Client: How does a small protein grip helices that mix greasy leucines and tryptophans with charged side chains? My target is an ArsR/SmtB family transcription factor from Micrococcales, and I have a 64-residue minibinder.

Target: MSTEVTARTSVLRALADPVRARVVEELAAGPQPAGELARRVGVSAPTMSKHLRTLLAAGLVVDARGEGDARLRVFRLDGGPVEEVRTWLDRVQAGWDEQLAAYRRHVELRTTTGADG

Starting binder: MTLEEAEEIARRLKNKPVEEVTEEDRSQAIKALIVLIEEARRTGRIPPALTQLSAKIAAYLLRQ

Computed backbone of the complex, before any changes:
Amino acid sequence: MSTEVTARTSVLRALADPVRARVVEELAAGPQPAGELARRVGVSAPTMSKHLRTLLAAGLVVDARGEGDARLRVFRLDGGPVEEVRTWLDRVQAGWDEQLAAYRRHVELRTTTGADG
Amino acid sequence: MTLEEAEEIARRLKNKPVEEVTEEDRSQAIKALIVLIEEARRTGRIPPALTQLSAKIAAYLLRQ
Repeated sequence: MSTEVTARTSVLRALADPVRARVVEELAAGPQPAGELARRVGVSAPTMSKHLRTLLAAGLVVDARGEGDARLRVFRLDGGPVEEVRTWLDRVQAGWDEQLAAYRRHVELRTTTGADG
Repeated sequence: MTLEEAEEIARRLKNKPVEEVTEEDRSQAIKALIVLIEEARRTGRIPPALTQLSAKIAAYLLRQ
């Protein structure tokens, strides 16, 4: 499996969970610490930590605490991975459209030779 | 493709067994997911159809 396919699939897998979707929606309103996210989303702290690890690994969420107090971890969205997925999906679709067009040309050539049909 | 068409594709594919997924289904799912991602970016909300299609497409791609 290619590195790009793995990376894009990881973003899609991270978005494929309703709890993680809620986390993304909450962070769209602004950066928040994990405890606030757990409270707003309605899950336990360990459950939120697991979801945040998945979102961090996919690059959808980044740790924004680095400019201040290191004891206060604050998370924010990074829109880049979603844009990369959207762009990648456009390329996948264009490739499939070209393969279909090539298949149609192949079928037309067999049909226009007439000997088989 | 409209948002309504994308949501319909997500509903149709939600319970379709992997072995019954056609190339046309896969192409429609990709087009629908692009529409749903753009809707989510515009509104700040994650439509349930986006979550459902993301799971289906991820499962398909991992099997390649």

Consultant: It has to cover the greasy parts without burying charges unpartnered. Every structure and change in binding discussed here is predicted, not measured. Swaps are always in the binder, the residues they touch are the target's, and each step is compared with the parent sequence, the best so far.

Client: Take lysine 31 to tyrosine, serine 54 to threonine and alanine 55 to isoleucine. Lys31 rests on target Gln93, Ser54 on Leu12 and Ala16, and Ala55 grazes Ala16. Does the predicted hold change?

Consultant: Yes, the predicted hold loosens. No reliable pose emerges, though added bulk near Ala16 may crowd the interface.

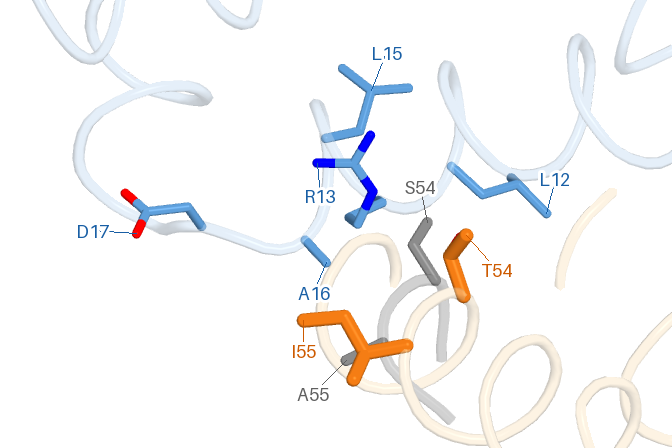
Serine 54 to threonine and alanine 55 to isoleucine, overlaid on the parent's pose near Leu12 and Ala16, with old side chains gray, new ones orange and target residues blue. Only one of the repeated predictions is pictured each time, with dashes for its possible hydrogen bonds; some don't hold up in repeat predictions, and the text doesn't count them.

Client: Do isoleucine 34 to asparagine, isoleucine 37 to glutamate and leucine 50 to tryptophan undermine the parent? Ile34 contacts Leu89 and Asp90, Ile37 brushes Val82, Val85, Arg86 and Leu89, and Leu50 meets Leu15.

Consultant: Yes, predicted binding drops. The placement is uncertain; polar groups facing Leu89 or the bulky tryptophan could be responsible.

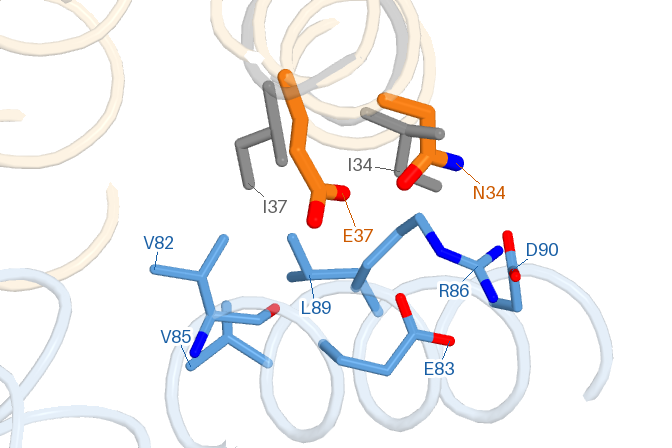
Isoleucine 34 to asparagine and isoleucine 37 to glutamate, overlaid on the parent's pose near Arg86 and Leu89.

Client: Thr51 sits against target Ala16, Asp17 and Pro18. Is threonine 51 to asparagine predicted to be tighter or looser?

Consultant: Looser, as modelled. Its contacts are unclear, but threonine's compact, methyl-bearing shape probably fits better than an amide.

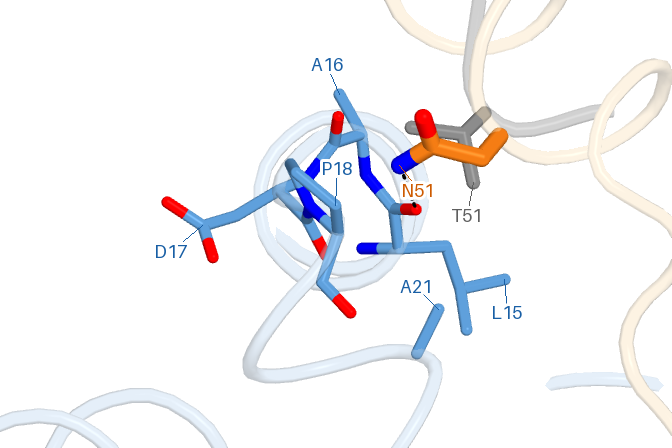
Threonine 51 to asparagine, beside Ala16, Asp17 and Pro18.

Client: Consider isoleucine 46 to arginine, alanine 55 to glutamate and leucine 62 to phenylalanine. Ile46, in a loop, covers target Ala21, Val24 and Glu25, with a backbone hydrogen bond to Glu25. Ala55 skims Ala16, and Leu62 skims Thr9. Is this variant predicted to bind less well?

Consultant: Yes, weaker binding is predicted. There is no trustworthy pose, but arginine may suit that largely nonpolar patch poorly.

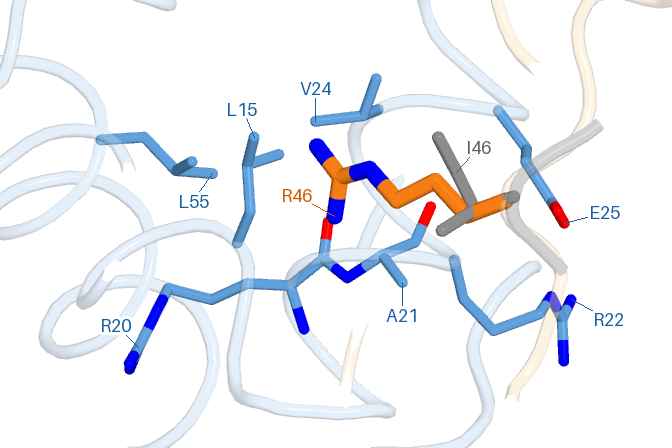
Isoleucine 46 to arginine, overlaid on the parent's pose near Ala21, Val24 and Glu25.

Client: Arg41 forms a salt bridge with target Glu83, Ala55 grazes Ala16, and Leu61 leans on Trp88. Do arginine 41 to proline, alanine 55 to leucine and leucine 61 to threonine alter the hold?

Consultant: Yes, the predicted hold weakens, with no settled pose. Proline may disrupt the binder's second helix, and threonine probably covers Trp88 less well.

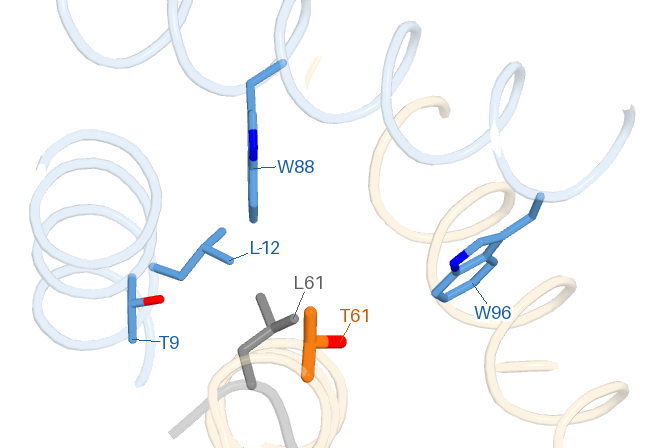
Leucine 61 to threonine, overlaid on the parent's pose near Trp88.

Client: Does lysine 31 to tyrosine alone, at the Gln93 contact, undermine the parent?

Consultant: No, it is predicted to keep pace, although its pose is uncertain. That points to the swaps at 54 and 55 for the first step's loss. Lysine stays.

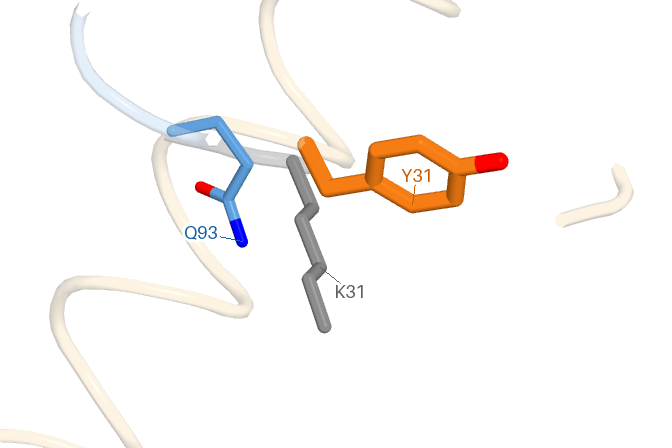
Lysine 31 to tyrosine, beside Gln93.

Client: Is arginine 41 to isoleucine, at the Glu83 salt bridge, modelled as tighter or looser?

Consultant: Neither; computed affinity roughly matches the parent's. Isoleucine settles against target Val82, so nonpolar contact may offset the lost bridge. The parent keeps arginine.

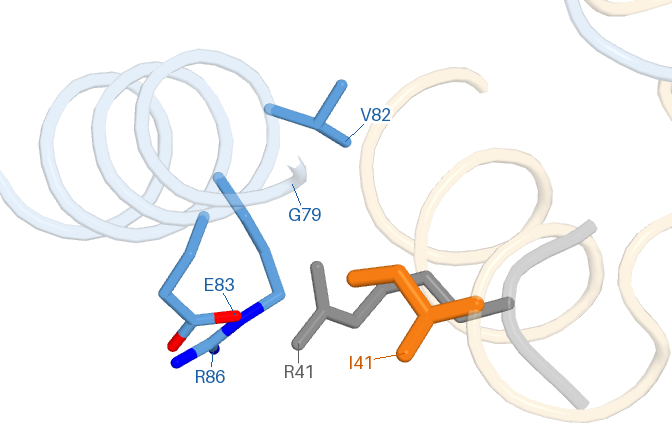
Arginine 41 to isoleucine, near Val82 and Glu83.

Client: Take isoleucine 34 to leucine, isoleucine 46 to tyrosine and serine 54 to threonine, at the Leu89, Val24 and Ala16 contacts respectively. Is binding expected to suffer?

Consultant: Yes, it is expected to weaken. No dependable pose results. Each swap retains nonpolar surface or adds some, so shape may be the problem.

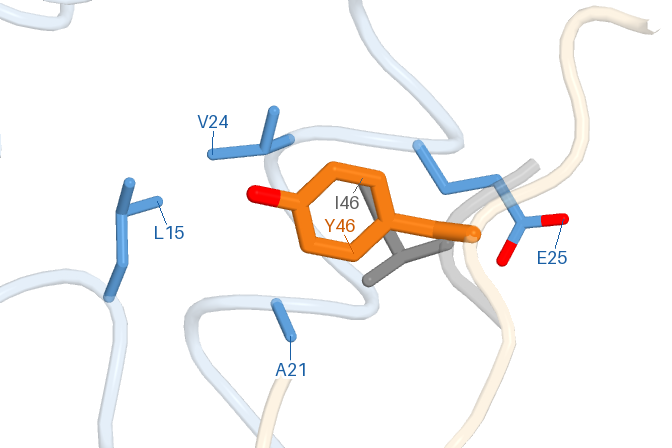
Isoleucine 46 to tyrosine, near Ala21, Val24 and Glu25.

Client: Glu38 lies against target Arg86 and forms a salt bridge with it. Does glutamate 38 to aspartate change the hold?

Consultant: Yes, it is predicted to hold far better. Aspartate keeps both interactions, and the binder's Ile34 now also reaches Arg86. The shorter acid may draw the arginine closer, although the contacts only partly explain so large a gain. This becomes the parent sequence.

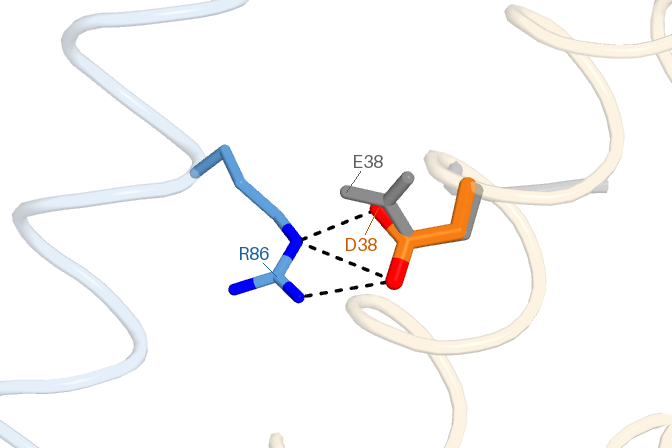
Glutamate 38 to aspartate, beside Arg86.

Client: Does isoleucine 46 to aspartate, over Ala21, Val24 and Glu25, undermine this parent?

Consultant: Yes, severely, in the prediction. Its position is unresolved, but aspartate would remove nonpolar cover and bring a negative charge near target Glu25.

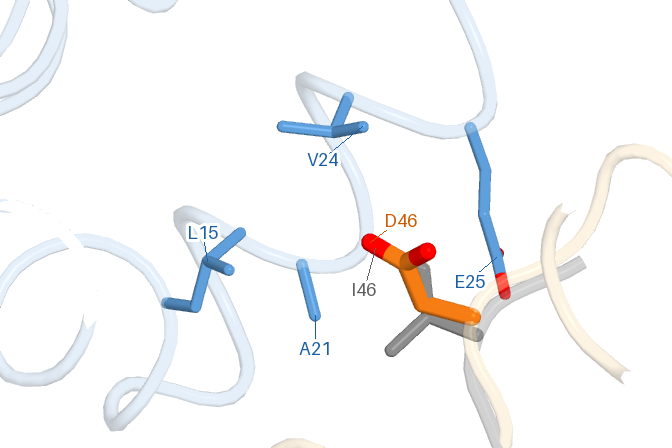
Isoleucine 46 to aspartate, overlaid on the parent's pose near Ala21, Val24 and Glu25.

Client: Consider lysine 31 to leucine, serine 54 to aspartate and leucine 62 to asparagine. Lys31 meets Gln93, Ser54 now touches Leu12, Leu15 and Ala16, and Leu62 brushes Thr9 and Arg13. Is the predicted grip tighter or looser?

Consultant: Much looser, by prediction, and without a clear pose. Burying aspartate among the target's leucines is a plausible cause, though it isn't isolated.

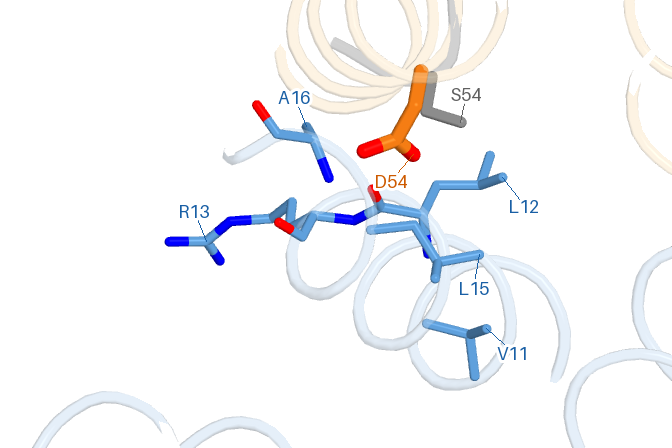
Serine 54 to aspartate, overlaid on the parent's pose near Leu12, Leu15 and Ala16.

Client: Are isoleucine 46 to valine, leucine 50 to methionine and serine 54 to alanine predicted to weaken binding? Ile46 covers the Val24 patch, Leu50 now only grazes Leu15, and Ser54 nestles by Ala16.

Consultant: Yes, far weaker binding is predicted. With no firm pose, I can only infer that even conservative swaps spoil a close fit here.

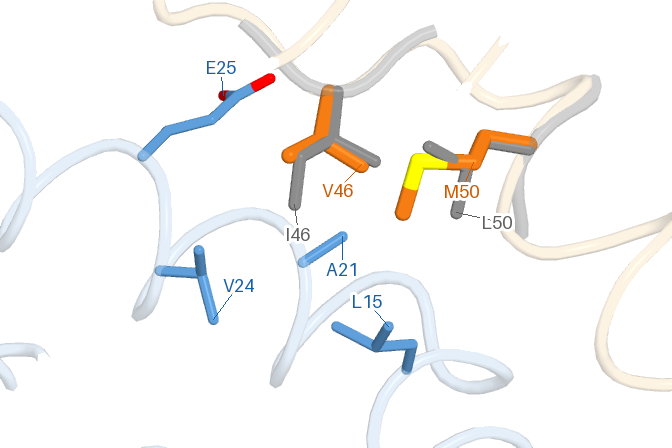
Isoleucine 46 to valine and leucine 50 to methionine, overlaid on the parent's pose near Leu15 and Val24.

Client: Asp38 pairs with target Arg86, Thr51 spans Ala16 to Pro18, and Ala58 skims Thr9, Leu12 and Arg13. Do aspartate 38 to glycine, threonine 51 to alanine and alanine 58 to glycine change the hold?

Consultant: Yes, the modelled hold falls sharply, and the placement is doubtful. The acid and hydroxyl are gone, and glycines may destabilize the helices.

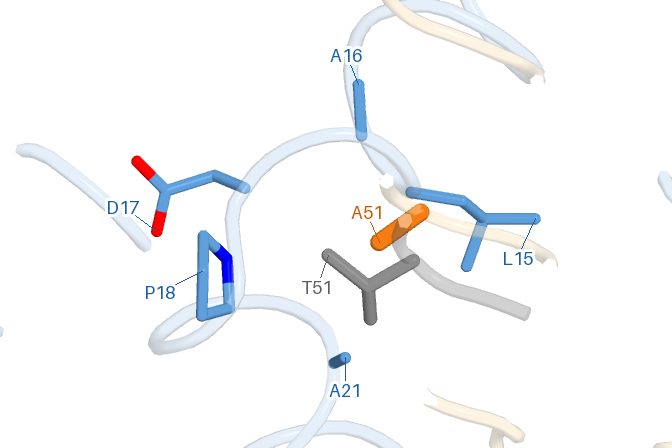
Threonine 51 to alanine, beside Ala16, Asp17 and Pro18.

Client: Do serine 27 to alanine, isoleucine 34 to valine and isoleucine 37 to valine undermine the parent? Ser27 hydrogen-bonds to target Gln93 and touches Trp96, Ile34 meets Arg86, Leu89 and Asp90, and Ile37 meets Arg86.

Consultant: Yes, predicted binding is far poorer. No convincing pose appears, but losing a hydroxyl and trimming both isoleucines probably leaves gaps.

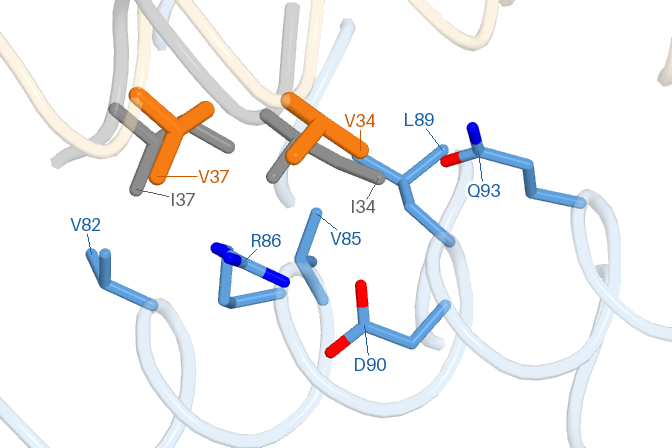
Isoleucine 34 to valine and isoleucine 37 to valine, near Arg86, Leu89 and Asp90.

Client: Take aspartate 25 to glutamate, alanine 59 to glutamate and leucine 62 to glutamate. Asp25 and Ala59 have no lasting target contact, and Leu62 brushes Thr9 and Arg13. Is the modelled grip tighter or looser?

Consultant: Much tighter, as computed. Glu62 rests on target Thr9 and forms a salt bridge with Arg13. Glu59 grazes that arginine, the binder's Ala58 now presses against it, and the binder's Glu25 makes no steady contact. Pairing with Arg13 probably helps, though no swap is isolated. All three join the parent sequence.

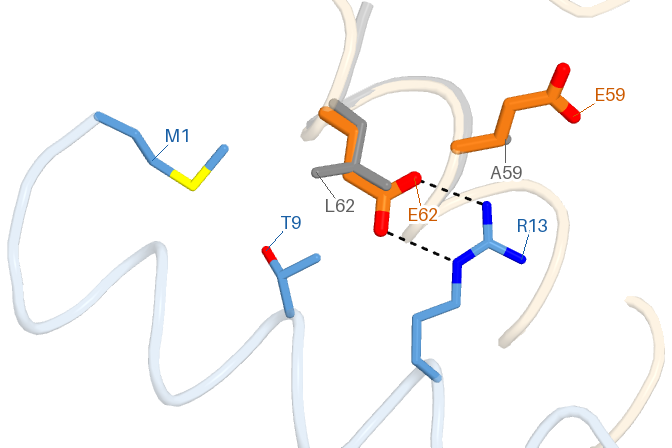
Alanine 59 to glutamate and leucine 62 to glutamate, near Thr9 and Arg13.

Client: Is a variant with leucine 33 to aspartate, threonine 51 to serine and alanine 55 to leucine expected to bind less well? Leu33 contacts Leu89, Thr51 spans Ala16 to Pro18 and hydrogen-bonds to Leu15's backbone, and Ala55 skims Arg13 and Ala16.

Consultant: Yes, its predicted binding is far weaker. Asp33 puts a charge against Leu89, Ser51 keeps the hydrogen bond but loses Asp17 and Pro18, and Leu55 presses on Ala16. The binder's Leu50 and Ser54 leave Leu15, Asp38 stops packing against Arg86, and Arg41 nears that like charge. These changes probably outweigh fresh contacts with Val82 and Thr9.

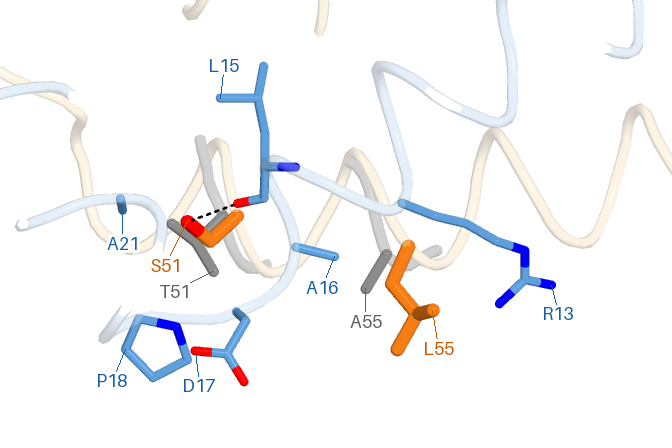
Threonine 51 to serine and alanine 55 to leucine, near Leu15, Ala16 and Pro18.

Client: Does isoleucine 46 to proline change the hold, where Ile46 covers the Val24 patch and hydrogen-bonds to target Glu25?

Consultant: Yes, the predicted hold is far weaker. Proline still touches Ala21, Val24 and Glu25, but it has no backbone NH, and the hydrogen bond disappears. The binder's Leu50 and Ser54 lose Leu15, and new contacts with Leu12, Val82 and Glu25 apparently don't compensate. Both isoleucine's backbone and its side chain seem to matter.

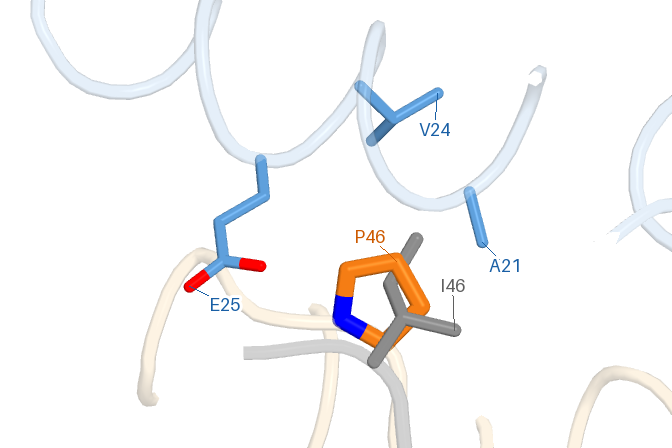
Isoleucine 46 to proline, beside Ala21, Val24 and Glu25.

Client: Which design comes out best?

Consultant: The one carrying Glu25, Asp38, Glu59 and Glu62. It is predicted to bind far better than the start, with a confidently modelled interface.

Final binder: MTLEEAEEIARRLKNKPVEEVTEEERSQAIKALIVLIDEARRTGRIPPALTQLSAKIAEYLERQ

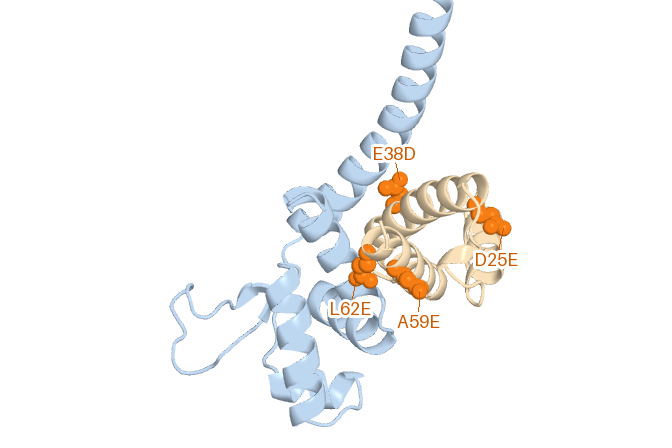
The final complex, with the target pale blue, the binder pale orange and side chains that differ from the start as orange spheres.

Client: So what does this target want?

Consultant: The predictions favor a closely fitted nonpolar core flanked by acids that meet the target's arginines: Asp38 for Arg86 and, with less direct evidence, Glu62 for Arg13. Single swaps support keeping Ile46 over Ala21 and Val24, with its backbone bond to target Glu25, and Thr51 beside Ala16 and Pro18.

Grouped swaps suggest keeping Leu33, Ile34 and Ile37 along target Arg86 and Leu89, Leu50 on Leu15, Leu61 on Trp88, Ser27 at Gln93, and small Ser54 and Ala55 near Ala16. Binder positions 31 and 41 each tolerate the replacement tried alone. The predictions disfavor charges on the greasy patches, extra bulk near Ala16, trimmed core side chains and proline at 46.